The target was a bacterial protein, the large polyvalent protein associated domain-containing protein.

Target sequence: MTQEISMGVQAQIAEIVQQFNETAFRYSMCRYVPRFEGAYLYLDRHDQGRVDPIVRLRWTGDMAGWECEIFRYSSERYESGESLFPESALIDGTVEGAMQAGLQAYPI

Starting binder: MSKKERLLELVNSEEFVSKFEKYPFMHESIVEIVEEGDISESQLKFITNVFDFRMRQSDDDEIQKLYDKFISILN

This is the structural model for those sequences.
């Protein structure tokens, strides 16, 4: 009984991600590509066929309440963004904040 | 010295740390991977990508030398 991400929310996320890709990645071959699995939004970084896990977010029912996890290559697991970056203003429950935190953790 | 100990000495050296001082999360990730001891294919790919990123940002030959030394010790 997982709380699934609605099609309406998915459409909002697609627009948010597109706008981020057109600004932060404007002069890059990289882009985030959203992938939805149950209550999870995965934001992988794509670069000409390479796919790197960066962040995932758990839907809690609120567009400002996403729980952010960052992929940690040492453990090969997604780990709590708040635990990894406890003083970060970027991890604020939004998709935009999570994408910025992902870029700060793994710059291009 | 063991392979692991040589890699740890390299990644914690002043020259290595100075090249990654603005990227503490990436540097910490590399140190942790080396500490685990069995570097997986995906972990080595990640390490290689981190060096490639730093080399693209900088025309600093020392970054390439550090990568070559890392690979030499690993092999």
């Amino acid at each position: 009984m997982t709380q699934e991400i609605s099609m309406g929310v998915q459409a909002q996320i697609a627009e948010i991600v597109q706008q981020f890709n057109e600004t932060a990645f404007r002069y890059s071959m990289c882009r985030y590509v959203p992938r939805f699995e149950g209550a999870y939004l995965y934001l992988d970084r794509h670069d000409q066929g390479r796919v790197d896990p960066i962040v995932r977010l758990r839907w809690t029912g609120d567009m400002a309440g996403w729980e952010c996890e960052i992929f940690r290559y040492s453990s090969e697991r997604y780990e709590s963004g708040e635990s990894l970056f406890p003083e970060s203003a970027l991890i604020d429950g939004t998709v935009e904040g999570a994408m910025q935190a992902g870029l700060q953790a793994y710059p291009i | 010295m063991s392979k692991k100990e040589r890699l740890l000495e390299l990644v914690n050296s002043e020259e290595f740390v100075s090249k990654f001082e603005k990227y503490p999360f990436m540097h910490e990730s590399i140190v942790e991977i080396v500490e685990e001891g069995d570097i997986s294919e995906s972990q080595l790919k990640f390490i290689t990508n981190v060096f490639d990123f730093r080399m693209r940002q900088s025309d600093d030959d020392e970054i390439q030398k550090l990568y070559d030394k890392f690979i030499s010790i690993l092999n």

Every structure and every change in binding described here was predicted, and none was measured.

The first trial put Phe46Ile into the binder, and it ranked far worse than the starting design. Phe46, in helix 4, had rested against the target's Tyr73 and Tyr106. With isoleucine there, the binder could no longer be placed reliably on the target. A shorter, branched side chain probably could not replace the broad ring that met both tyrosines.

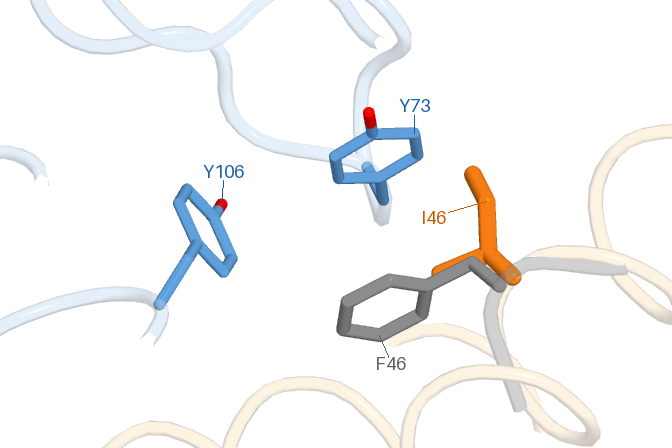
Phe46Ile is overlaid on the earlier pose near Tyr73 and Tyr106, with the old side chain gray, the new one orange and target residues blue. Here and below, any dashes link polar atoms that lie close in one sampled model; a bond that most other predictions lack is treated as absent in the text.

Next came Phe25Tyr, in helix 3, which was predicted to be neutral. The ring still lay against the target's Phe85, Ala105 and Tyr106, and it gained a hydrogen bond to Tyr106. However, it lost contact with target Leu84, and the binder's Met26 came away from Tyr106. The gain and the losses may have cancelled, and the starting design stayed in place.

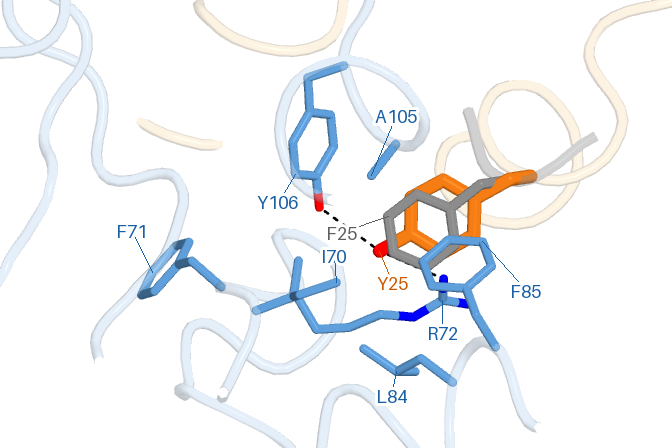
Phe25Tyr is shown among target residues including Leu84, Phe85, Ala105 and Tyr106.

With Ser29Thr+Asn49Arg, the modelled interaction got stronger. In helix 3, Ser29 had only grazed the target's Ser74, whereas threonine, with its extra methyl group, settled against both Tyr73 and Ser74. In helix 4, Asn49 had hydrogen-bonded to target Arg50. Arginine instead lay along the target's Arg50 and Asp52 and formed a salt bridge with that aspartate, although it also came near the positive charges of target Arg45 and Arg50. Either mutation could have supplied the gain, and both were carried forward in the best design so far.

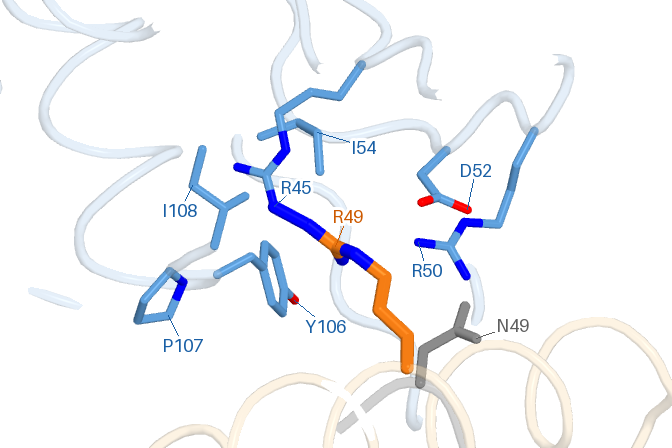
Asn49Arg is shown with nearby target residues, including Arg45, Arg50 and Asp52.

On that background, Gln43Tyr+Phe46Leu was predicted to diminish binding greatly. Gln43, in helix 4, had made hydrogen bonds to the backbone of the target's Tyr73 and Ser74 while leaning on Glu76. The variant gave no dependable bound structure. Losing the glutamine's amide, losing the ring at binder position 46, or both could have been responsible.

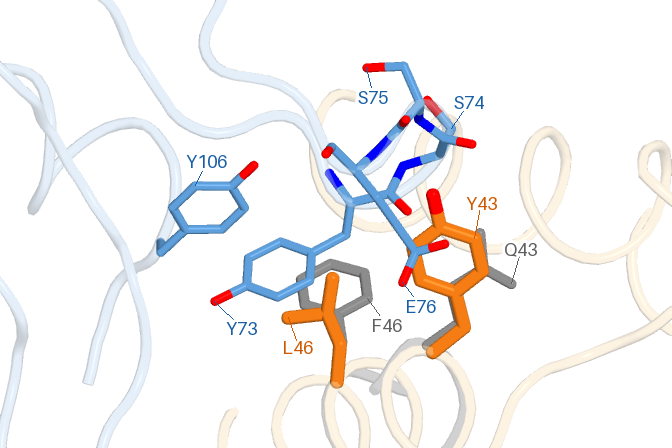
Gln43Tyr+Phe46Leu is superimposed on the earlier pose beside target Tyr73, Ser74, Glu76 and Tyr106.

Glu32Trp+Phe53Leu ranked far below the best design so far. Glu32, in helix 3, had formed a salt bridge with target Arg72 and a hydrogen bond with Ser74; tryptophan touched both residues but made neither bond. In helix 4, Phe53 had sat against the target's Pro107 and Ile108, while leucine merely brushed Arg45 and Asp47. Polar and hydrophobic contacts vanished together, so their costs could not be separated.

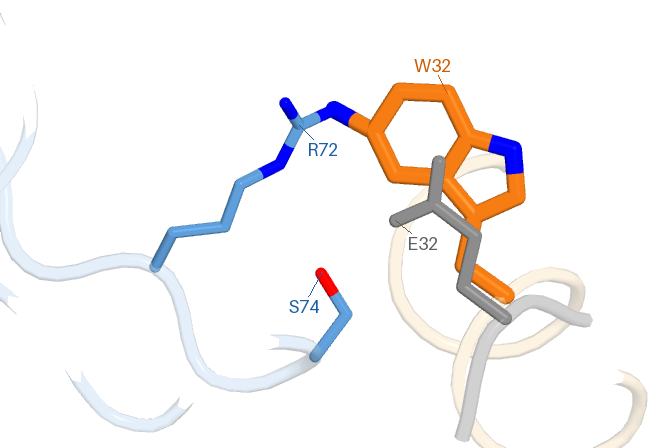
Glu32Trp is shown beside the target's Arg72 and Ser74.

Phe46Ile was then tried on the design carrying Thr29 and Arg49, and it was predicted to be strongly deleterious. Once again, removing the ring that met target Tyr73 and Tyr106 left the binder's placement uncertain. The two adopted mutations apparently could not make up for it.

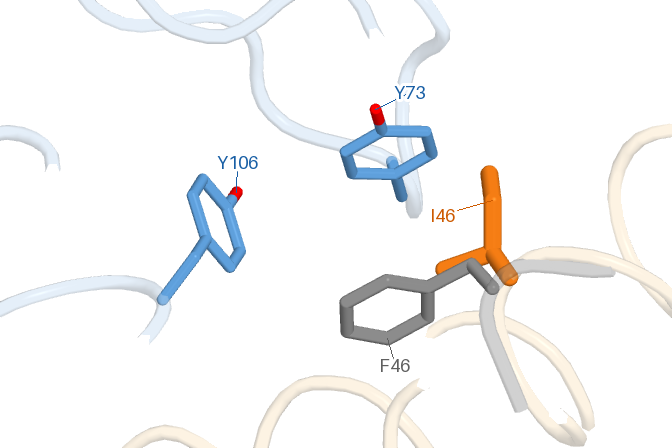
Phe46Ile is laid over the earlier pose next to target Tyr73 and Tyr106.

Met26Trp, in helix 3, made the modelled interaction much weaker. Methionine had rested on target Pro107, and tryptophan kept that contact while adding a hydrogen bond to the backbone of Ala105. These contacts did not explain the loss. Perhaps the rigid indole fitted less comfortably than a slender, flexible methionine.

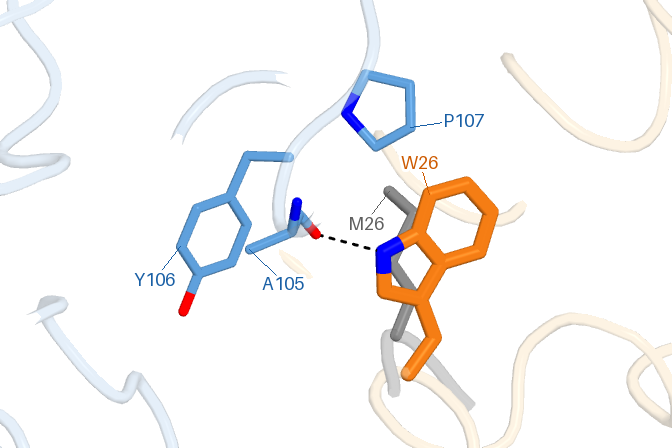
Met26Trp is shown with the target's Ala105, Tyr106 and Pro107.

The Glu32Thr variant was predicted to bind more weakly. Threonine stayed in contact with target Ser74, but the hydrogen bond to that serine and the salt bridge to Arg72 were gone. A short, uncharged side chain seemed to offer nothing in exchange for those two polar links.

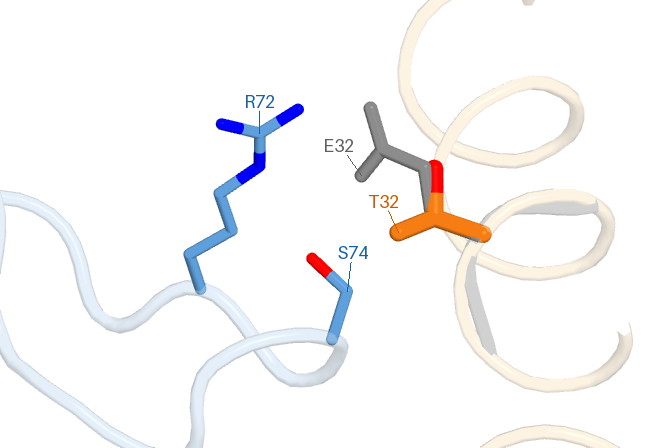
Glu32Thr appears alongside target Arg72 and Ser74.

The next trial, Tyr23Glu+Gln43Tyr, ranked far worse. Tyr23, in a binder loop, had lain against target Pro107, and Gln43 had bonded to the target backbone at Tyr73 and Ser74. No trustworthy arrangement of the complex emerged. Both variants containing Gln43Tyr had now behaved this way, which cast suspicion on it, but each had carried a second mutation.

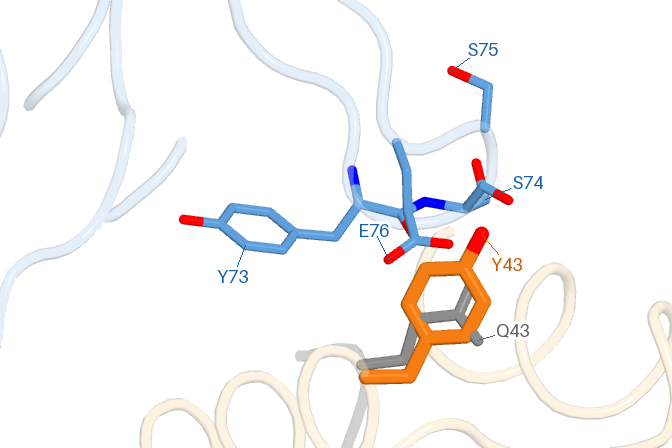
Gln43Tyr is overlaid on the earlier pose near target Tyr73, Ser74, Ser75 and Glu76.

Tyr23Trp was predicted to boost binding. Where tyrosine had sat against target Pro107, tryptophan made only glancing contact with it, so the contacts offered no clear reason for the improvement. A larger aromatic surface may have suited this nonpolar part of the target. Trp23 joined Thr29 and Arg49 in the best design so far.

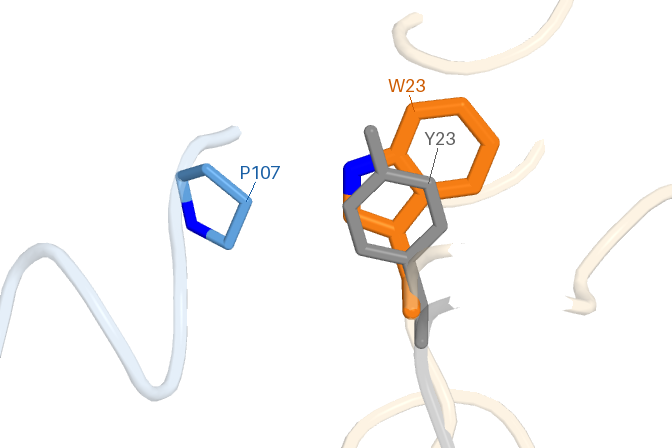
Tyr23Trp is shown next to the target's Pro107.

For Trp23Ile+Glu32Gly, the prediction was much weaker binding. Isoleucine skimmed target Pro107 much as tryptophan had. Glycine gave up the salt bridge to target Arg72 and the hydrogen bond to Ser74, and scarcely reached that serine. Glycine also tends to destabilize helices, which might have added to the cost, though removing the tryptophan could have mattered as well.

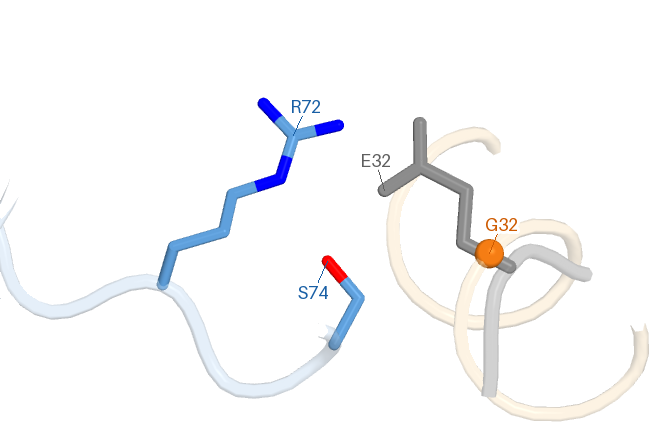
Glu32Gly is shown with target Arg72 and Ser74.

Ser40Arg+Gln43Lys was predicted to be highly deleterious. At binder loop position 40, a hydrogen bond to target Glu76 became a salt bridge, and the binder's Thr29 picked up contact with target Ser74. Lys43 still leaned on Glu76 and bonded to the backbone of Ser74, but no longer to that of Tyr73. The missing bond, or two positive charges placed close together, may have outweighed the new salt bridge.

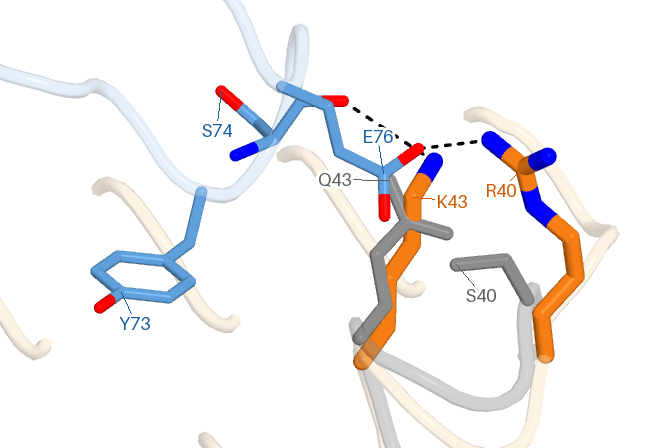
Ser40Arg+Gln43Lys is shown near the target's Tyr73, Ser74 and Glu76.

Glu32Met left the ranking about the same and was not adopted. Like threonine earlier, methionine touched target Ser74 without making either of glutamate's polar bonds. This time, though, the binder's Thr29 gained a hydrogen bond to target Arg72. The salt bridge therefore looked replaceable, perhaps when a long, helix-friendly side chain and a neighbour's new bond compensated for it.

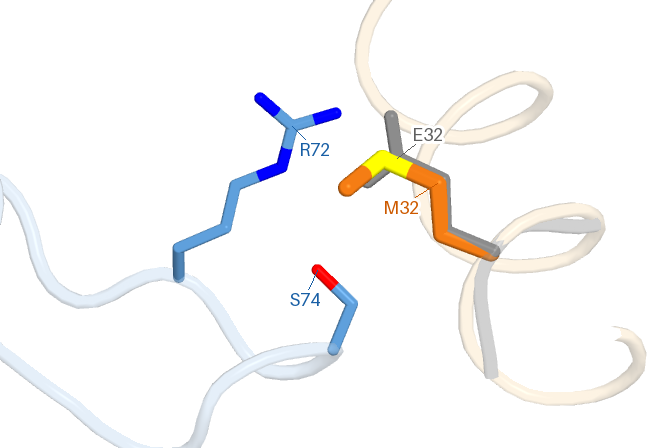
Glu32Met is drawn beside target Arg72 and Ser74.

With Phe25Ile, the modelled interaction became far weaker. In the best design so far, Phe25 touched the target's Arg72, Phe85, Ala105 and Tyr106. Isoleucine kept Phe85 and Ala105 and added Leu84, but lost Arg72 and Tyr106. Since tyrosine had been tolerated here, the site seemed to need an aromatic ring that reached Tyr106, and hydrophobicity alone appeared insufficient.

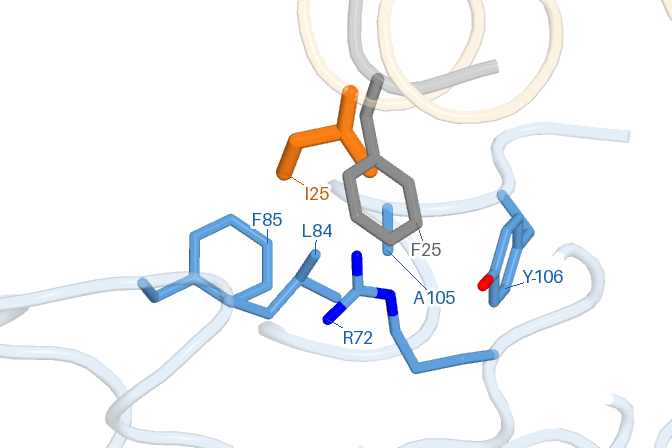
Phe25Ile is shown among target Arg72, Leu84, Phe85, Ala105 and Tyr106.

Glu28Pro was predicted to diminish binding sharply. Glu28 had formed a salt bridge with target Arg72, whereas proline made no lasting contact. The binder's Met26 also parted from target Tyr106, and its Thr29 from target Tyr73. Proline lacks the backbone hydrogen that helical bonding requires, so these wider losses suggested a distortion of helix 3 on top of the missing charge.

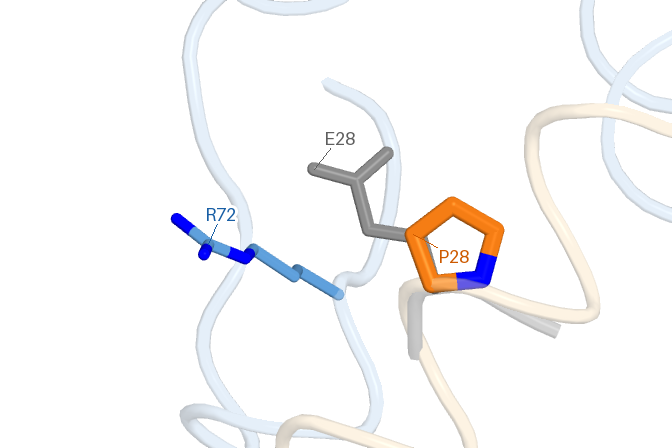
Glu28Pro is shown with the target's Arg72.

Asp52Tyr, in the binder's helix 4, was predicted to be beneficial and was kept. The aspartate had had no consistent partner on the target, and tyrosine only lightly touched target Asp47 and Gln48. More happened elsewhere: the binder's Trp23 gained contact with target Ile108, and its Phe53 exchanged target Pro107 for Cys30 and Arg45. The benefit may have come from this resettling, or from removing a negative charge near target Asp47.

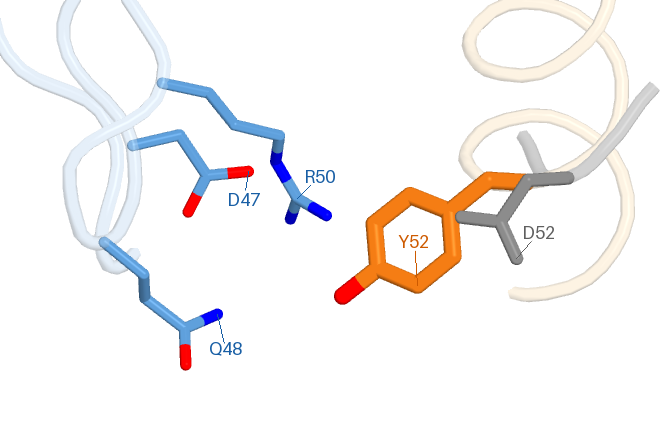
The binder's Asp52Tyr is shown near target Asp47, Gln48 and Arg50.

Ile33Ser, in helix 3, ranked far worse than the design that now carried Tyr52. Isoleucine had nestled against the target's Tyr73 and Ser74, and with serine no reliable binding arrangement was found. A small polar side chain probably left too little nonpolar surface to cover the tyrosine.

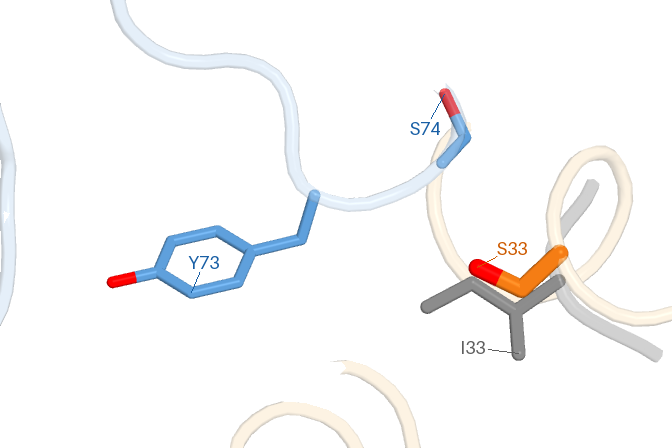
Ile33Ser is superimposed on the earlier pose beside target Tyr73 and Ser74.

The best design overall carried Tyr23Trp+Ser29Thr+Asn49Arg+Asp52Tyr. It ranked far better than the start, and its interface was predicted with confidence.

Final binder: MSKKERLLELVNSEEFVSKFEKWPFMHETIVEIVEEGDISESQLKFITRVFYFRMRQSDDDEIQKLYDKFISILN

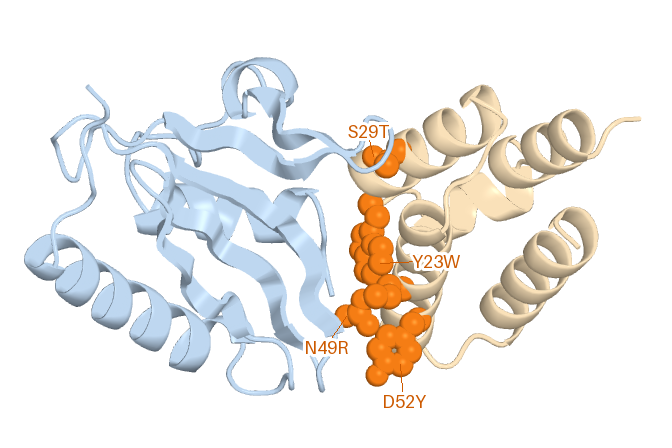
The whole final complex is shown with the target pale blue, the binder pale orange and the side chains that differ from the start as orange spheres.

So what did this target want from a binder? The predictions favored nonpolar cover for its Tyr73 and Tyr106. On the binder, that meant phenylalanine at 46 to meet both tyrosines, isoleucine at 33 against Tyr73, and an aromatic ring at 25 to reach Phe85, Ala105 and Tyr106. Around the target's Pro107 and Ile108, they favored binder methionine at 26 and tryptophan at 23, with phenylalanine retained at 53, although that position was never changed alone.

Among the polar contacts, the favored design kept the binder's Gln43 bonded to the target backbone, and its Ser40 and Ser42 bonded to target Glu76. Binder position 32 did about equally well with glutamate or methionine. The binder's Thr29 and Arg49 were favored as a pair, with the arginine finally bridging to target Asp47 and Asp52, and tyrosine was preferred to aspartate at binder position 52.

The predictions argued against replacing the rings at binder positions 25 and 46 with isoleucine, shortening the side chains at 32 and 33, putting tryptophan at 26, or placing proline at 28 in helix 3. Every pair that replaced Gln43 also ranked far worse. An extra hydrogen bond or salt bridge was no guarantee of stronger predicted binding, and the gains came in designs that left the central aromatic contacts in place and added to them from nearby positions.